The target is UPF0319 protein B6G00_00080 from Vibrionaceae, and the sequence here may be just one domain of it: MKQLKWAGLALGVTLLSGVAQAATITSARGVEFLVIDGTEVKFDSWAPQQSVELSDGTHQLVMRYEGEVKRGSKDVVFTSRPYVFDFNVDGRDATIDIDTRLSAQSQASSYFASGPQWQAEFESGEVMPLNATELKGDGFAAYADMEALVADYNRANGIIFDQGESKNLNDVLVEVDEEGKASIKGDALSQLKLWYTKASDQERKSFRRWIIDQE

Its site combines strands rich in charged side chains with a neighbouring loop and helix that offer a more hydrophobic surface. Facing it, we start with this 72-residue helical minibinder: MTIHERARASALELRAKGYINLSQDDFDEFIELIFDQITDEDAGIDQNDLYYIILSRLKWFKLKLAKRRARQ

Here is the predicted structure of the unmutated complex.
């Protein structure tokens, strides 16, 4: 996306405004976007590389590796489990990849079994490692709905999305001072959203009833 | 039960639950693709991973079908 029509430079105050920026984030060959900020990514057709535009800030990406590899002389498809990570967009275009070229099935299996290294490569050539967690589905056809798989992960880890920013309940933990006095750190509204998302259906129902009683 | 018998049973279960929507002829062809991709080396595969692989291969199979229709 080009911002060539932004005319704010004619005004003496344009650079002090909080203008949102964005970047194009591309999947490398064999790498596929699955879920971004809790919403499944859908493309009209398959392509060897996919691109998305993301606003500046921290986004949650869920991606996998799926590509052709050799088993002897035969081409077969290798598919990794999904991986989830946070990625901070700061206006720079980037390509998301694994740090290794995979050509054989045994190589690919060993690589993902030993803990793959995900990375972002910027146009400058800078490479930044990504801290990814493997998502393992539990139950019948747990991988059939990637949005649901990720929603379960986020609920278990206290993660919500607010104004394009992921927030984690662990980042707003209760702090205990040297005197043993507890204090709550973090924005109260954010904490309410996080705990409501983490709650069970029954807990949410009970909370909504309680709210009504509070007026 | 062999890995191929497991894979066929898993694909039938996915079909019965609505995750695989193919004609019977296309489903039979899909099973042959699965048998070509999954071998005795995969005999220890976790059942949830087996469902996952089958669903992932469905994407590739549908691409194959689309290319065939484009060629007539």

Every structure and outcome that follows is computed, and none has been measured. Each mutant is made from the running best and compared with it, and its replacements carry forward only if it ranks higher.

We begin with aspartate 42 to tyrosine, at a binder loop position with no steady target contact. The mutant ranks higher and becomes the running best. The ring only grazes the target's Val77 and Gln105, but binder Glu41 now rests against Gln105, so the benefit may come from how the loop sits.

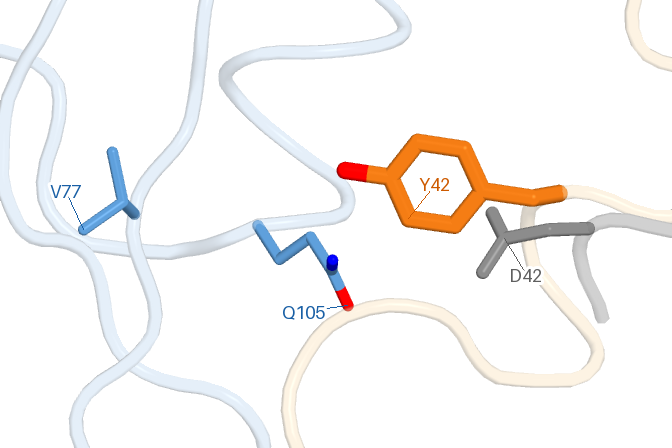
Aspartate 42 to tyrosine, with the old side chain gray, the new one orange, and target Val77 and Gln105 blue. These views use one predicted model apiece and draw its polar contacts as dashes; a bond that most other predictions lack is treated as absent in the text.

In helix 3, we pair tyrosine 51 to serine with isoleucine 53 to threonine. The old residues lie against the target's Phe140 and Thr79, respectively. This pair is predicted to bind worse. The serine still touches Phe140 and hydrogen-bonds to its backbone, but the threonine has no steady partner, and binder Tyr19 leaves Phe140. Reduced hydrophobic cover is a plausible cost.

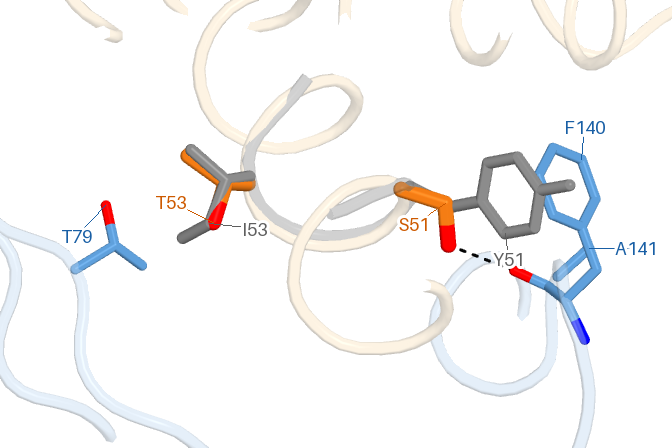
Tyrosine 51 to serine and isoleucine 53 to threonine, with target Thr79, Phe140 and Ala141.

Now take aspartate 49 to leucine with tyrosine 51 to arginine. The aspartate forms a salt bridge with target Arg81 and a hydrogen bond with Tyr143, while the tyrosine touches Phe140. The combination is computed to be unfavorable. All three target residues stay in contact, but leucine can make neither polar link, which may explain the decline.

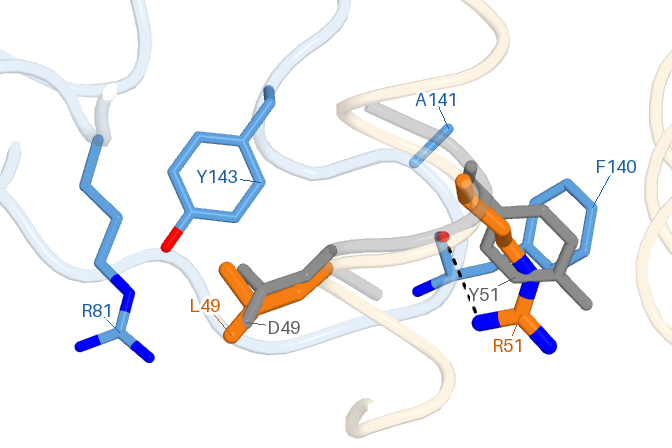
Aspartate 49 to leucine and tyrosine 51 to arginine, with target Arg81, Phe140 and Tyr143.

Next come tyrosine 42 to phenylalanine, aspartate 49 to glycine and tyrosine 52 to glutamate. Binder Tyr42 skims the target and Asp49 pairs with its Arg81. Binder Tyr52 lies across the target's Thr79, Ser80, Arg81, Tyr143 and Met146, hydrogen-bonding to Arg64 and the Ser80 backbone. The mutant ranks far lower. No reliable bound structure emerges, so contacts cannot tell us why, although glycine would remove a salt bridge and might loosen the helix.

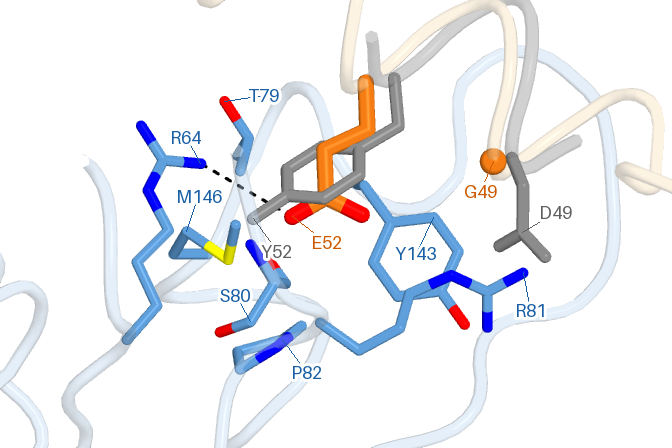
Tyrosine 52 to glutamate and aspartate 49 to glycine, with target Arg64, Arg81 and Tyr143.

Consider leucine 14 to phenylalanine, arginine 57 to lysine and tryptophan 60 to tyrosine. The leucine, in helix 1, touches target Phe140. In helix 3, the arginine hydrogen-bonds to target Thr79 and the Val77 backbone, while the tryptophan covers Val77 and bonds to Glu66. The result is far inferior by the score. Phe140 remains covered, but lysine keeps only the backbone bond and tyrosine only the Val77 contact. A thinner hold on the strands is a likely cause.

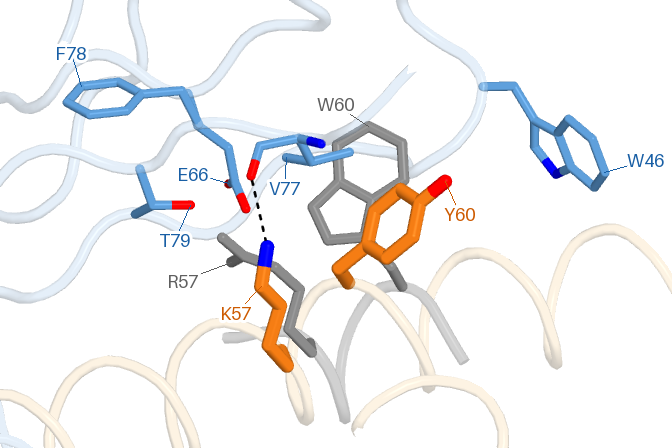
Tryptophan 60 to tyrosine and arginine 57 to lysine, with target Glu66, Val77 and Thr79.

Another mutant combines glutamine 37 to tryptophan, serine 56 to tyrosine and arginine 57 to methionine. The glutamine, in helix 2, hydrogen-bonds to the target's Val77 backbone, the serine to Arg64, and the arginine to Val77 and Thr79. The set is predicted to be very harmful. The binder cannot be placed with confidence, so we can only suspect crowding and lost hydrogen bonds.

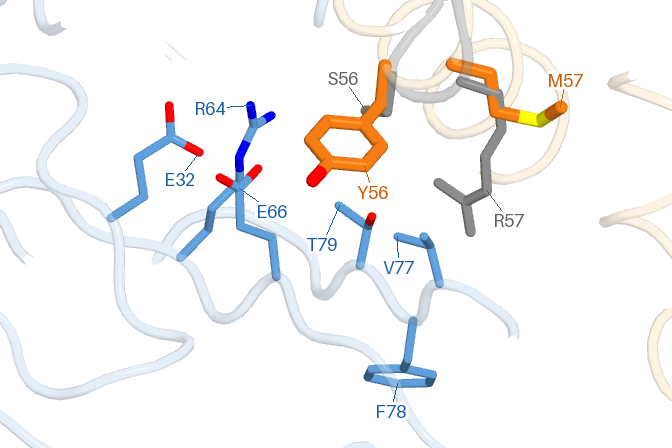
Serine 56 to tyrosine and arginine 57 to methionine, with target Arg64, Val77 and Thr79.

Then we have tyrosine 52 to aspartate with leucine 63 to arginine. The tyrosine makes that broad contact around target Arg64 and Tyr143, and the leucine brushes Trp46. This mutant is predicted to bind better, and both replacements carry forward. The aspartate forms a salt bridge with Arg64 and still touches Tyr143, while the arginine lies against Trp46. Binder Lys59 also no longer sits near the like-charged Arg64, so better charge matching probably contributes.

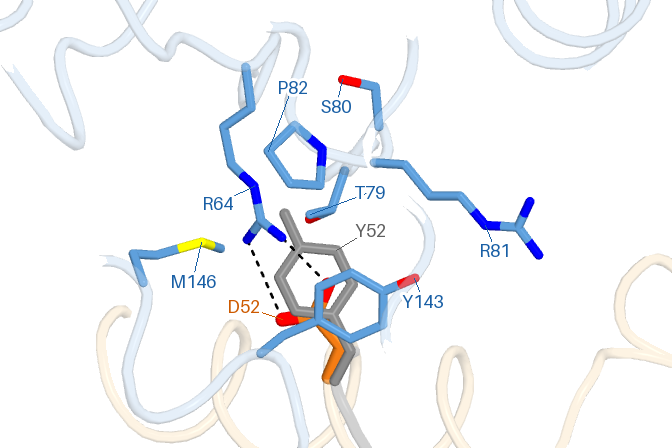
Tyrosine 52 to aspartate, with target Arg64, Arg81 and Tyr143.

We follow with glutamate 41 to aspartate, aspartate 52 to tyrosine and arginine 63 to methionine. Their main target partners are Gln105, Arg64 and Trp46, respectively. The mutant ranks lower. Methionine keeps Trp46, the shorter acid scarcely reaches Gln105, and tyrosine regains most of its broad contact. But the salt bridge goes and binder Lys59 is again near target Arg64, suggesting that charge matters more here than contact area.

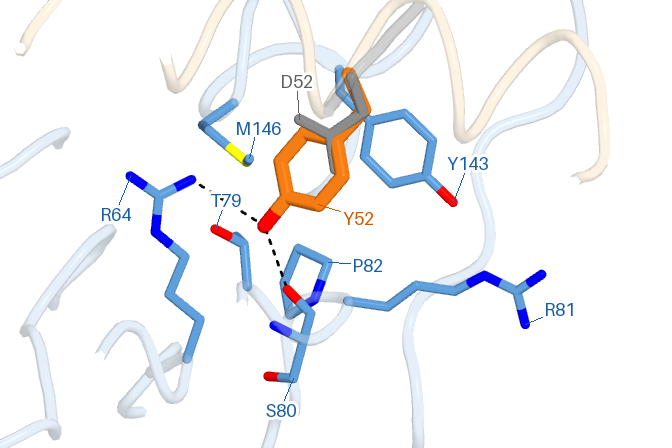
Aspartate 52 to tyrosine, with target Arg64, Thr79, Ser80 and Tyr143.

What about tyrosine 51 to valine with serine 56 to phenylalanine? The tyrosine meets target Phe140 and Ala141, and the serine now hydrogen-bonds to Glu66 and Thr79. The pair is computed to be strongly unfavorable. Valine keeps both neighbours, while phenylalanine presses on Thr79 and Tyr143. The serine's bonds vanish, as do the salt bridges from binder Asp52 and Lys59 to target Arg64 and Glu66. The ring seems to disrupt a polar network.

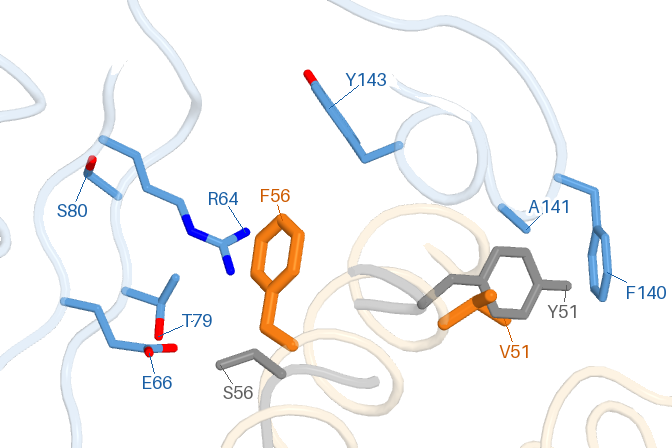
Serine 56 to phenylalanine and tyrosine 51 to valine, with target Arg64, Glu66, Thr79 and Phe140.

Over in helix 1, glutamate 13 to threonine changes a residue that leans on target Phe140. The replacement is predicted to be harmless but brings no gain, so the running best stands. Threonine touches the same ring, which suggests the charge is dispensable.

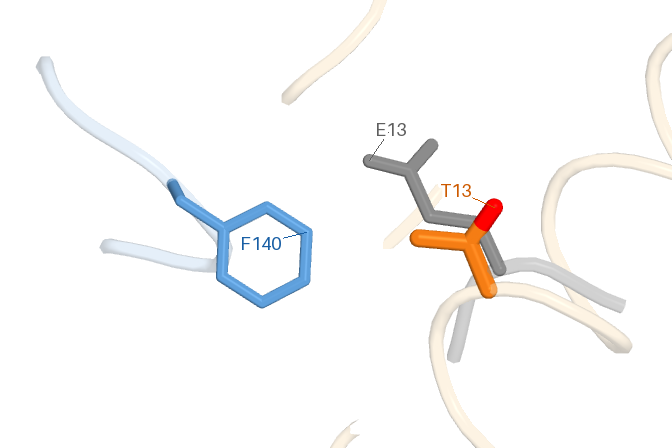
Glutamate 13 to threonine, beside target Phe140.

Here we combine asparagine 48 to aspartate with tryptophan 60 to arginine. The asparagine hydrogen-bonds to the target's Gly139 backbone, and the tryptophan spans Glu66, Glu68 and Val77. The mutant is predicted to bind worse. The aspartate keeps the bond but sits near the target's negative Asp138. The arginine pairs with Glu66 but misses Glu68, and binder Lys59 loses its own bridge to Glu66. Both repulsion and competition could be at work.

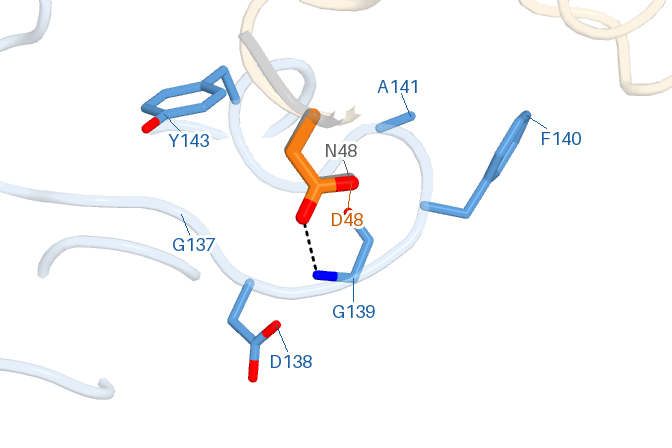
Asparagine 48 to aspartate, with target Asp138 and Gly139.

Now come tyrosine 19 to glutamate, aspartate 52 to histidine and serine 56 to alanine. The tyrosine, in a loop, covers target Phe140, Ala141 and Ala144, the aspartate pairs with Arg64, and the serine bonds to Glu66 and Thr79. This mutant ranks much lower. Glutamate hardly meets the hydrophobic patch, histidine offers Arg64 a hydrogen bond in place of a salt bridge, and alanine merely touches Thr79. Any of these losses could matter.

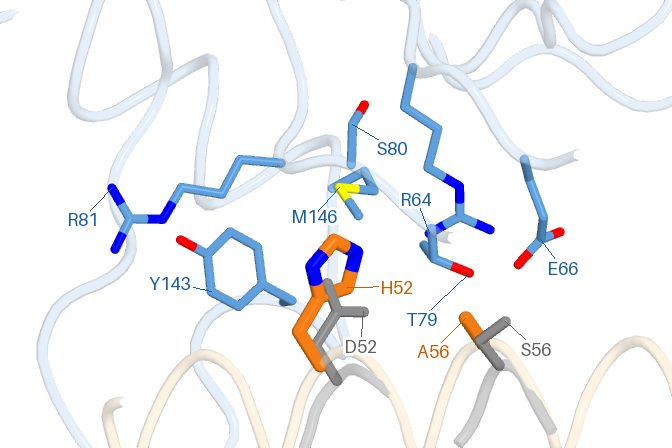
Aspartate 52 to histidine and serine 56 to alanine, with target Arg64, Glu66 and Thr79.

We turn to threonine 39 to aspartate, glutamate 41 to serine and isoleucine 53 to glutamine. From the binder's loop, the threonine grazes target Arg71 and the glutamate rests on Gln105, while the isoleucine now has no steady contact. The mutant is superior by the score, and all three replacements stay. The aspartate forms a salt bridge with Arg71, and the glutamine bonds to the target's Thr79 backbone. These links probably outweigh the serine's fainter contact with Gln105 and binder Arg57's lost bond to Thr79.

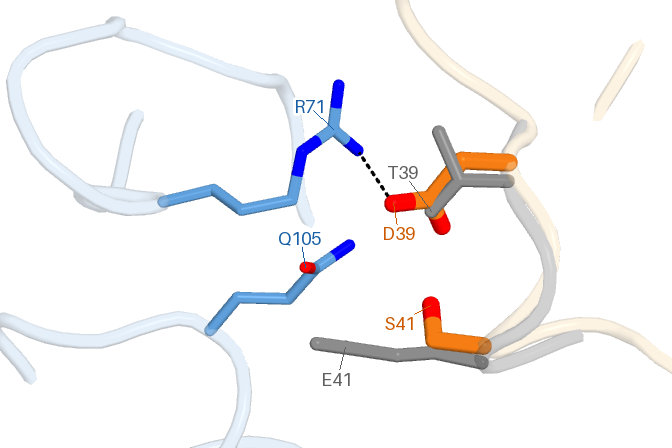
Threonine 39 to aspartate and glutamate 41 to serine, with target Arg71 and Gln105.

Take tyrosine 51 to isoleucine with arginine 57 to glutamate. The tyrosine sits on target Phe140 and Ala141, and the arginine bonds to the Val77 backbone. The mutant ranks about the same and is not kept. Isoleucine preserves the hydrophobic contacts, and glutamate still touches Val77. Binder Gln53 switches its bond from target Thr79 to the Val77 backbone, perhaps compensating for the arginine.

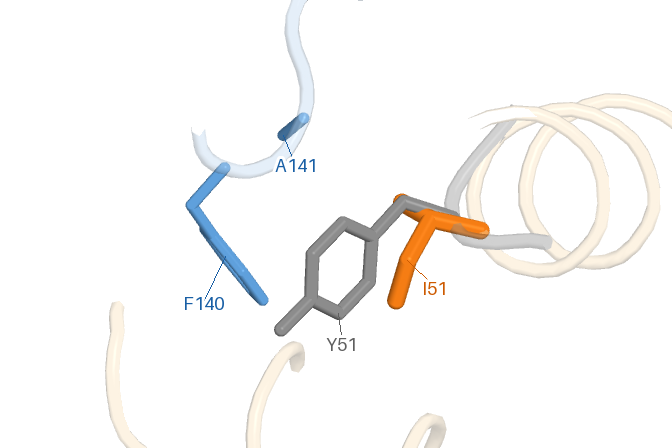
Tyrosine 51 to isoleucine, with target Phe140 and Ala141.

The next mutant has alanine 16 to serine, tryptophan 60 to arginine and arginine 63 to lysine. The alanine has no steady partner, the tryptophan covers target Glu66 through Glu68 and Val77, and the arginine meets Trp46. Together they are predicted to be harmful. Serine gains no contact and lysine keeps Trp46. The new arginine misses Gly67 and Glu68 and again pairs with Glu66 as binder Lys59 lets go, so the broad indole ring appears the better fit.

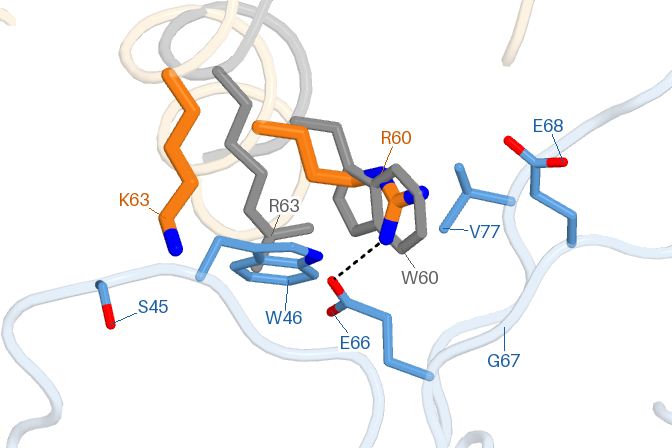
Tryptophan 60 to arginine and arginine 63 to lysine, with target Trp46, Glu66, Glu68 and Val77.

Now consider lysine 17 to proline, aspartate 52 to lysine and serine 56 to histidine. The lysine, in helix 1, rests on target Phe140, the aspartate pairs with Arg64, and the serine bonds to Glu66 and Thr79. By the score, this mutant is greatly inferior. No trustworthy complex emerges to explain it, but proline could bend the helix, lysine could repel Arg64, and histidine could crowd its neighbours.

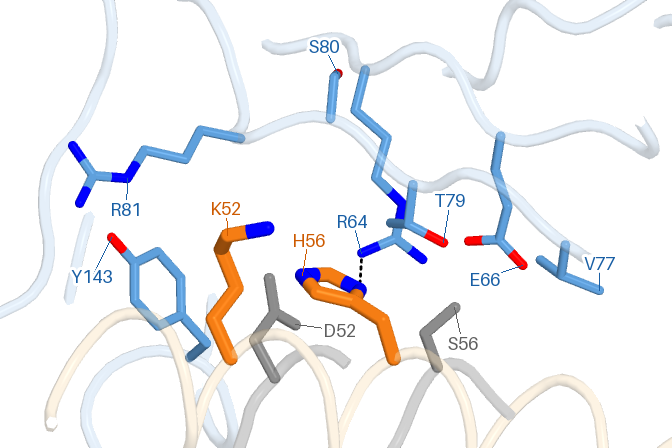
Serine 56 to histidine and aspartate 52 to lysine, with target Arg64, Glu66 and Thr79.

In helix 2, we change glutamine 37 to leucine. The glutamine touches target Val76 and hydrogen-bonds to Arg71 and the Val77 backbone. This mutant is predicted to bind far worse. Leucine keeps Val76, but both bonds disappear. The Val77 bond is probably the greater loss, since our first mutant ranks higher despite losing the one to Arg71.

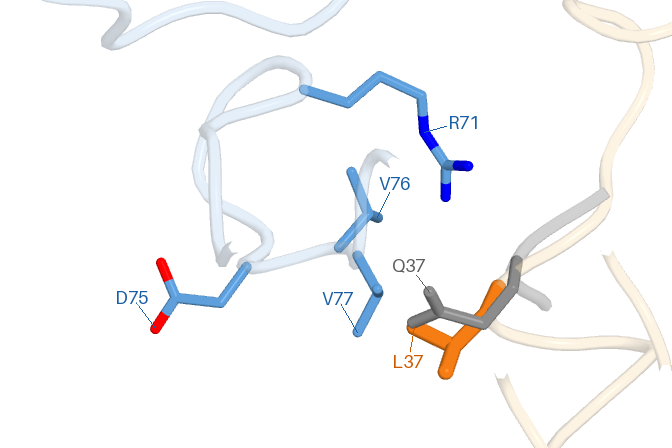
Glutamine 37 to leucine, with target Arg71, Val76 and Val77.

The overall best carries Asp39, Ser41, Tyr42, Asp52, Gln53 and Arg63. It ranks far higher than the start, with a confidently predicted interface, and this is its sequence: MTIHERARASALELRAKGYINLSQDDFDEFIELIFDQIDDSYAGIDQNDLYDQILSRLKWFKRKLAKRRARQ

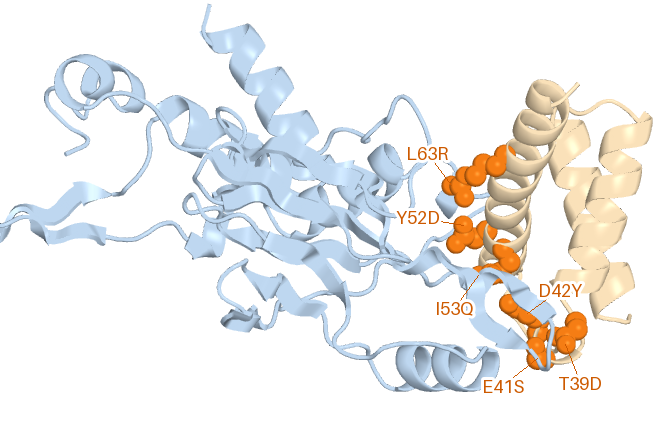
The whole final complex, with the target pale blue, the binder pale orange, and side chains that differ from the start as orange spheres.

So what does this target want? The predictions favor aspartates at binder positions 39, 49 and 52, facing target Arg71, Arg81 and Arg64, and a lysine at 59 facing Glu32 and Glu66. Along the target's strands, they favor hydrogen-bonding glutamines at binder positions 37 and 53, a small polar serine at 56, and a broad tryptophan at 60. The patch around target Phe140 suits sizeable hydrophobic side chains at binder positions 19 and 51.

The predictions argue against leucine at 37, rings at 56, arginine at 60, and like charges opposite target Arg64 or Asp138. Only the first of these is isolated by a single replacement, so the others remain inferences from combined changes.